The starting design was a 63-residue helical minibinder set against a CdiI C-terminal domain-containing protein from Glycomyces.

Target sequence: MLTITASTLDAAANGYFTGCLRFPDGEVEYFRSSLGHWSVERYAASWRAQFAALRRGASVAVLFTGVEDPRSANFVTGWVVYRPGDGFLYLQERLFLDSQLPVGWELRDLGRTVGERTTVTEDGHAVAEWRVRLADIDPQRTVVVTGGVI

Starting binder sequence: MIELLKELYDLLKSKNVNLKVAEYFIEKVEDAFPENPKKYRYKIDQLRKAIKEIEKLKEEEKK

Co-folded model of the target and the binder:
Amino acid sequence: MLTITASTLDAAANGYFTGCLRFPDGEVEYFRSSLGHWSVERYAASWRAQFAALRRGASVAVLFTGVEDPRSANFVTGWVVYRPGDGFLYLQERLFLDSQLPVGWELRDLGRTVGERTTVTEDGHAVAEWRVRLADIDPQRTVVVTGGVI
Amino acid sequence: MIELLKELYDLLKSKNVNLKVAEYFIEKVEDAFPENPKKYRYKIDQLRKAIKEIEKLKEEEKK
């Protein structure tokens, strides 16, 4: 099962939470999510809505992992999740420059913004991509908020 | 490598970033990991692209 987790351990002291994306094969990708703009609850609600949209047939979703005040930060971070309809989801970590985000991006579908799935960069390098089954997302269990170590 | 990349992300997030410092740090990260697994190369590529775009935006602001 694929999970995305937010750990609130030390979050108040740090001003961020530590999170991870855990893949079905046990591989883990850690991230830090600033709490200066979005709350933990806002991140988790956004993740739940994106997984629900994927289950309903959305072809792309974004799991935002680093959201900042656009007046003070150059970019936000997240994971793009492509659903091309072959029974799999394809996940790629992405930086979104503030100049690349449409006005009101926090309230809008970003499918046009992230573009078509590619597996090779403009420079000819392979995109780092993870593949999971659509069945690996469970609306009730995929998003985890914990006070513990992750 | 992961801790170094986290520091570089944090450095580049600030609109007050010193881009010469960021470029130096990216070079140190690449030098420390001569074998570049695909996921680290991809992350470094995105960071280099971000530096170029931030640099371009700063030049446009000078008018």

Binder helix 1 lay across the target's strands, placing E3, K6 and D10 near target R32 and setting L12 and K13 against target F75. The following loop met the target's loop around N74. Binder helix 3 formed salt bridges with target E27, E29, E93 and E122, and rested its Y42 on target V127 and A128.

All structures and effects on binding came from a predictive model, not from measurement. Each variant was made from, and compared with, the best design so far, called the parent.

The variant K13S/I54T ranked far lower than the starting design, which remained the parent. Binder K13 had lain against target F75 and formed a salt bridge with E68, while binder I54 had touched target N74. Both mutations shortened a contacting side chain, but the variant could not be placed reliably on the target, so no new contacts were available to explain the loss.

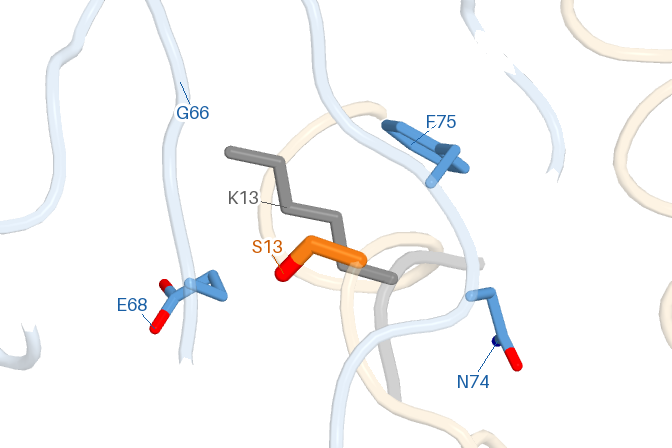
K13S beside target E68, N74 and F75, with the old side chain in gray, the new one in orange and target residues in blue. The close-ups each come from a single predicted structure, whose polar contacts are dashed; the text follows the consensus of the predictions, so the two can differ.

With K6F/K38L, predicted affinity increased greatly, and this variant became the parent. In helix 1, K6 had held a positive charge close to target R32, whereas phenylalanine packed against target Y30, F31 and R32. In helix 3, L38 kept the lysine's contacts with target A126, V127 and A128. Exchanging repulsion for nonpolar packing at position 6 was a plausible source of the gain, although the two mutations were not separated.

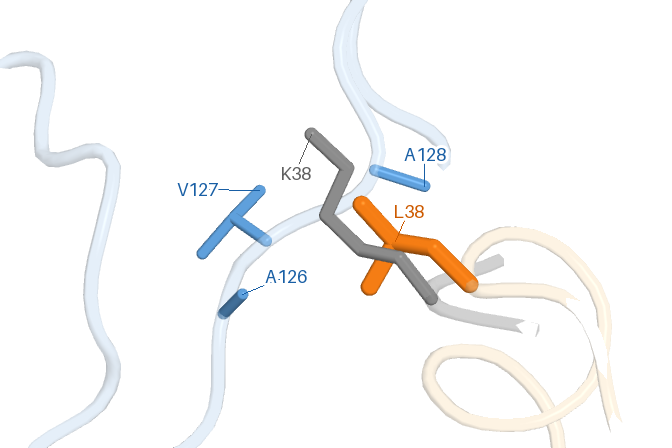
K38L beside target A126, V127 and A128.

Y9R/Y42N was predicted to be deleterious and was dropped. Binder Y9 had covered target F75, T77 and L95; arginine kept only F75 and added a hydrogen bond to the backbone of target R32. Asparagine at binder position 42 traded the tyrosine's hydrogen bonds with target E93 and R94 for bonds to the backbone of A126 and A128. The new polar contacts apparently did not repay the removal of two aromatic rings.

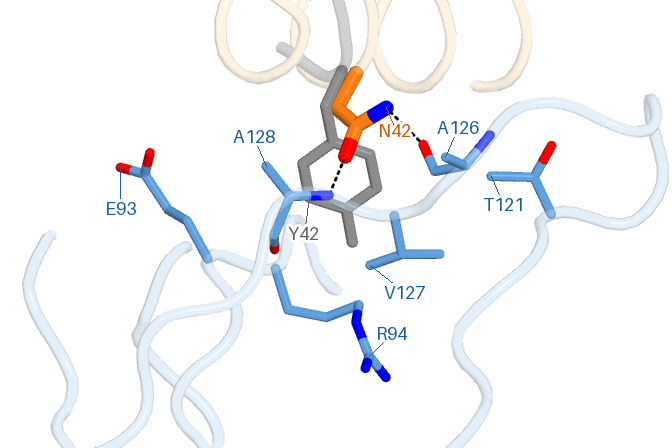
Y42N among target E93, R94, T121 and A126 to A128.

F6I/Y42E sharply decreased predicted affinity, leaving the parent in place. Isoleucine at binder position 6 reached target R32 but no longer Y30 or F31. Binder E42 stayed against target V127 and A128 and bonded to the latter's backbone, but lost the bonds to E93 and R94. Reduced packing at one site and a new negative charge near target E93 at the other may both have contributed.

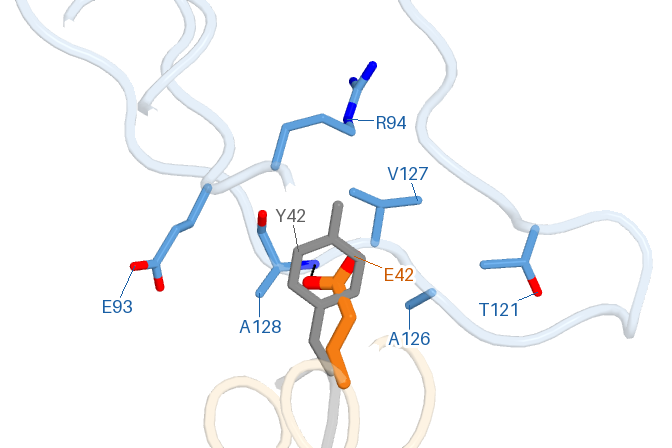
Y42E with target E93, R94, V127 and A128.

K13F/A50V was inferior by the score and was not kept. Binder F13 preserved the packing against target E68 and F75 and the backbone bond to N74, but could not form the salt bridge with E68. In helix 3, V50 met target F75 and L95, while binder Y9 lost contact with F75. The missing charge pair, or crowding by the valine, could have outweighed the added nonpolar contact.

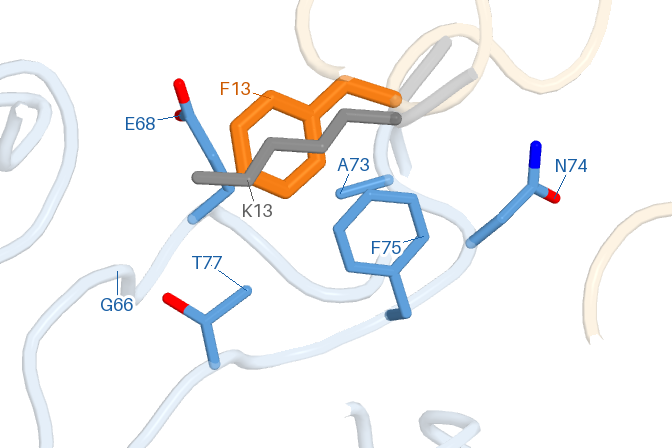
K13F near target E68, N74, F75 and T77.

Q46L/L57Q ranked higher and was carried forward as the parent. In helix 3, Q46 had made hydrogen bonds to the backbone of target E93 and L95. Leucine packed against the same residues instead, and binder Y9 gained a hydrogen bond to target E93. Binder Q57 touched target S99 much as the leucine had. The pattern suggested that a well-fitted nonpolar side chain can be worth more than hydrogen bonds, which must first displace water, though neither mutation was tested alone.

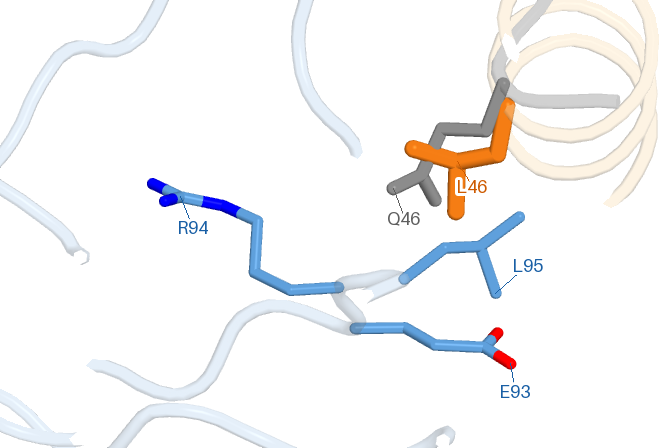
Q46L alongside target E93, R94 and L95.

F6L/D10N was predicted to be neutral, and the parent stood. Binder L6 reproduced the phenylalanine's packing against target Y30, F31 and R32, so these contacts did not require a ring. Binder N10 gave up the salt bridge with target R32 and found no lasting partner. Either that bridge was worth little or the leucine offset its loss.

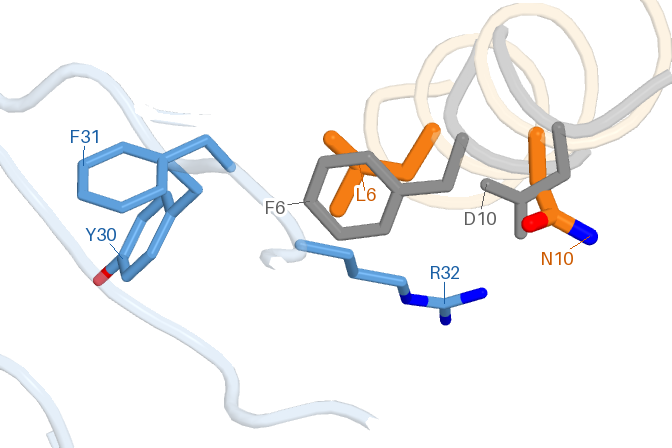
F6L and D10N beside target Y30, F31 and R32.

Predicted affinity decreased with K13H/E53S, which was set aside. Histidine at binder position 13 kept the packing and added a hydrogen bond to the backbone of target F75, but the salt bridge with E68 disappeared, as expected of a mostly uncharged side chain. In helix 3, S53 retained the hydrogen bond to target S99 but no longer reached L97 or Q100. Either loss could have accounted for the decline.

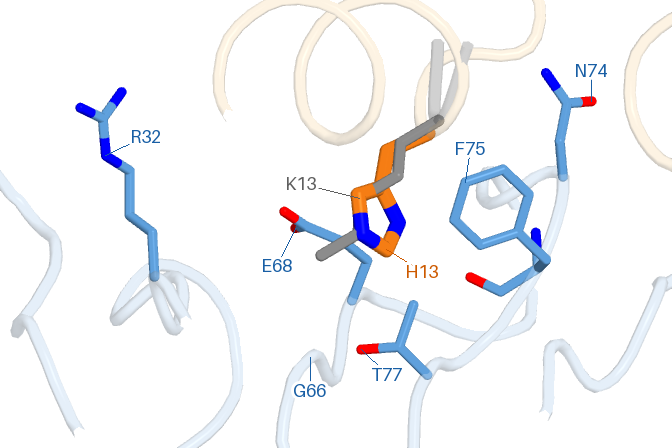
K13H with target E68, N74, F75 and T77.

E3Y/S14A left the ranking essentially unchanged and was not adopted. Binder position 3 only grazed target R32, whether as glutamate or tyrosine. Position 14, in the binder's loop, bonded to target N74 through its backbone, which alanine could do as readily as serine. Neither original side chain appeared to contribute much.

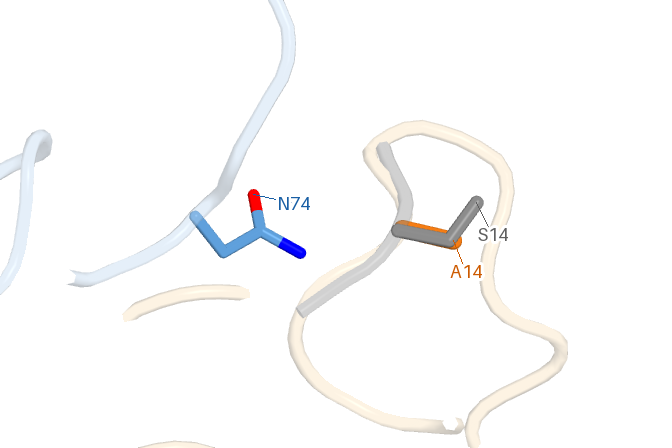
S14A next to target N74.

F6L/Y42N ranked about level with the parent, which was retained. Binder L6 again covered target Y30, F31 and R32. Binder N42 lost the tyrosine's contacts with target E93, but stayed against V127 and A128 and bonded to the backbone of A128. Tyrosine was thus dispensable in this combination, although a cost at one position might have been masked by a gain at the other.

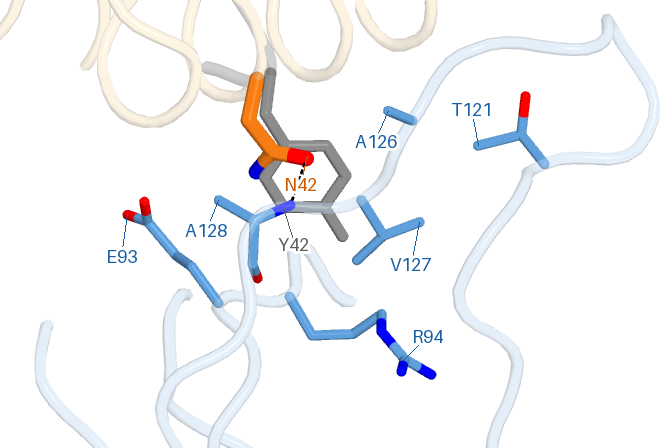
Y42N shown with target E93, R94, V127 and A128.

F6L/S14L was superior by the score and became the parent. Binder L6 held the same three target residues as phenylalanine. In the loop, L14 kept the backbone bond to target N74 and added packing against E68 and S72, which neither serine nor alanine had supplied. Neighbouring binder K15 gained a backbone hydrogen bond with target S72. Because F6L had appeared in two neutral variants, the extra loop contact was the likelier explanation, but a share for position 6 could not be excluded.

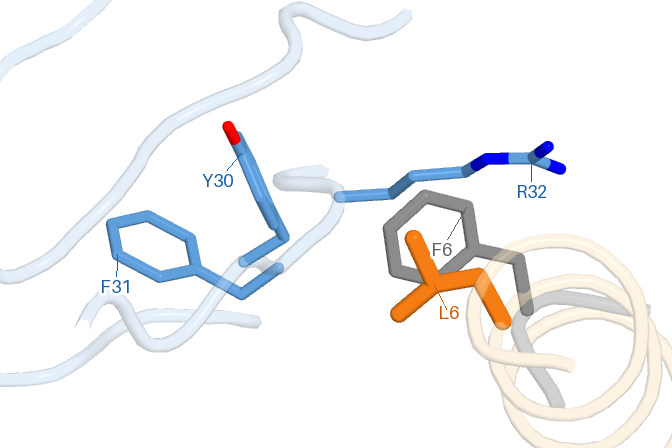
F6L against target Y30, F31 and R32.

L6F/Y9K lowered predicted affinity and was discarded. Restoring phenylalanine left the partners of binder position 6 unchanged. Binder Y9 had rested against target T77 and E93 and hydrogen-bonded to E93, whereas lysine touched only target F75. Binder L14 also lost its packing against target E68 and S72, suggesting that changes in helix 1 could unsettle the adjoining loop.

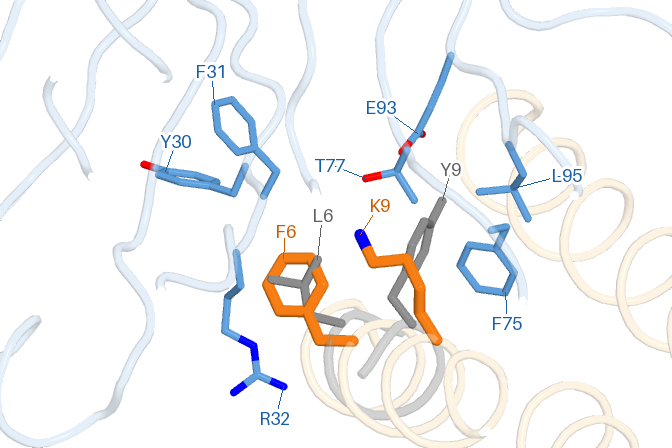
L6F and Y9K with target Y30 to R32, F75, T77 and E93.

L6F/Y42N ranked below the parent and did not replace it. Binder F6 made its usual contacts, while N42 bonded to and packed against target A128 but lacked the tyrosine's contacts with E93 and V127. Taken with the neutral F6L/Y42N, this result was consistent with a cost for asparagine that leucine at position 6 could offset, although the two variants had different parents.

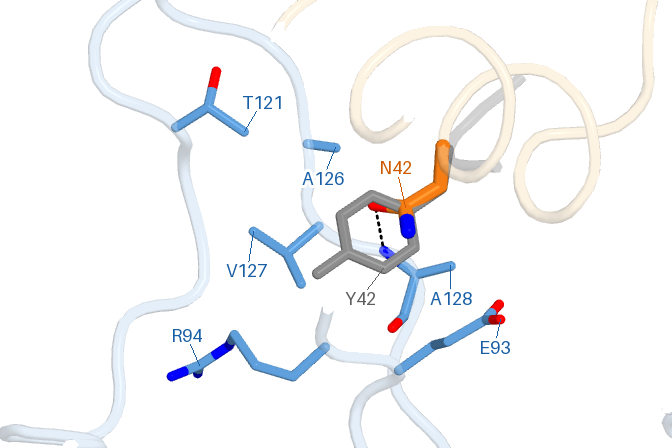
Y42N in the vicinity of target E93, T121, V127 and A128.

Y9K/E53D was predicted to be deleterious, so the parent was kept. Binder K9 formed a salt bridge with target E93 and lay against F75 and T77, yet binder L6 lost its packing on target Y30, F31 and R32. The shorter acid at binder position 53 retained target L97 but lost Q100 and the hydrogen bond to S99. One new charge pair seemingly could not make up for contacts lost on both helices.

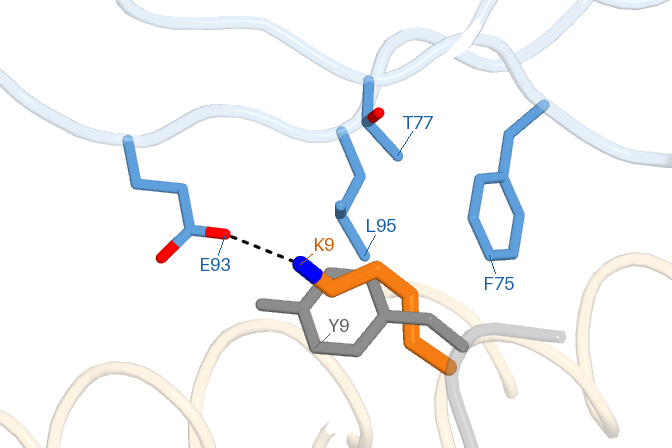
Y9K among target F75, T77, E93 and L95.

K15R/L38V proved inferior by the score and was not carried forward. In the binder's loop, R15 kept the salt bridge with target D98 and added hydrogen bonds to the backbone of P70 and A73. Binder V38 touched target A126 and A128, as leucine had. Elsewhere there were both gains and losses, including loss of the contact between binder L14 and target S72, and the contacts did not clearly explain the result.

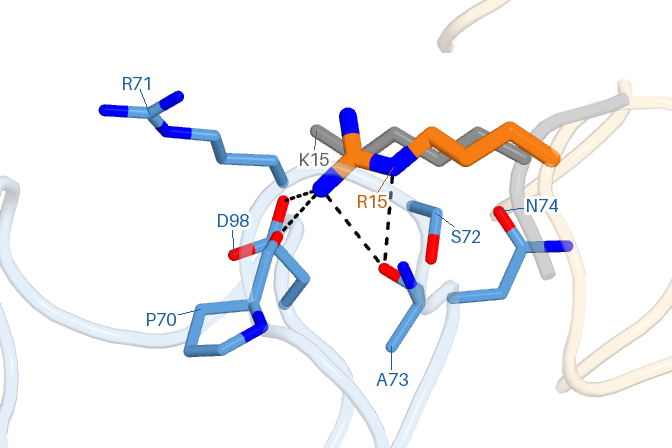
K15R beside target P70 to N74 and D98.

E3V/E7D had no appreciable effect on predicted affinity, and the parent stayed. Valine at binder position 3 remained at the fringe of target R32, and binder D7 preserved the glutamate's salt bridge with that arginine. The long, flexible target side chain could presumably accommodate either acid.

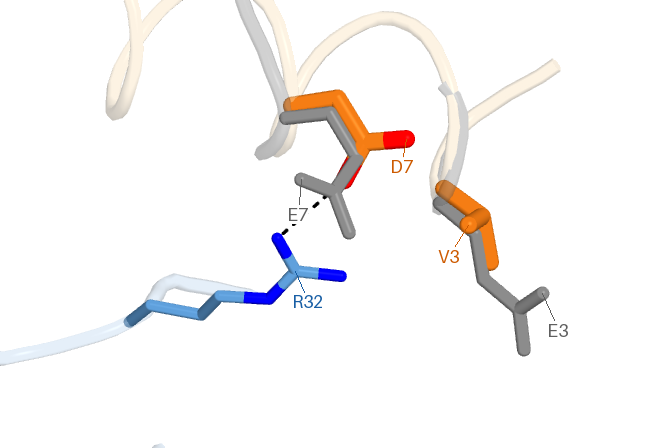
E7D and E3V near target R32.

The best design overall was the one produced by F6L/S14L. It differed from the start by K6L/S14L/K38L/Q46L/L57Q, ranked far higher, and had a confidently predicted interface.

Final binder sequence: MIELLLELYDLLKLKNVNLKVAEYFIEKVEDAFPENPLKYRYKIDLLRKAIKEIEKQKEEEKK

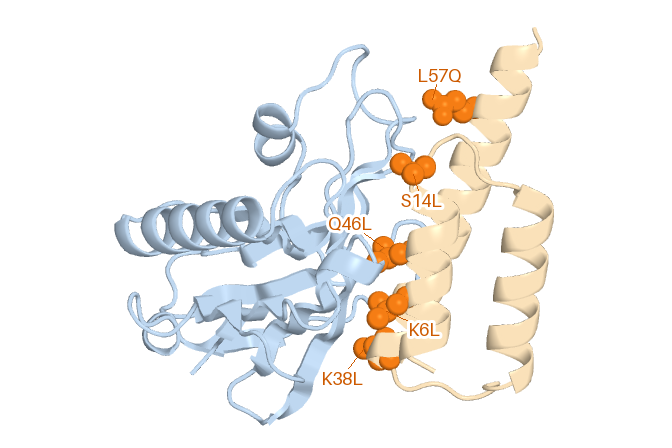
The final complex, with the target in pale blue, the binder in pale orange and the side chains that differ from the start as orange spheres.

For this target, the predictions favored nonpolar packing framed by complementary charges, with the caveat that mutations were always tested in pairs. Binder position 6 was best served by leucine or phenylalanine spanning target Y30, F31 and R32. Leucine also suited position 14, against target E68 and S72, and position 46, against target E93 and L95. Binder L38 and Q57 accompanied gains, but their own contributions were unresolved. The leading designs kept binder Y9 and Y42 near target E93, binder K13 paired with target E68, binder E53 along target L97 to Q100, and the backbone bonds to target N74. Binder positions 3, 7 and 10 tolerated the changes tried.

The predictions argued against a positive charge or isoleucine at binder position 6, a basic residue in place of Y9, an uncharged residue at 13, an acid at 42, and a shorter side chain at 53. They also gave no reason to sacrifice existing packing for an extra hydrogen bond or salt bridge.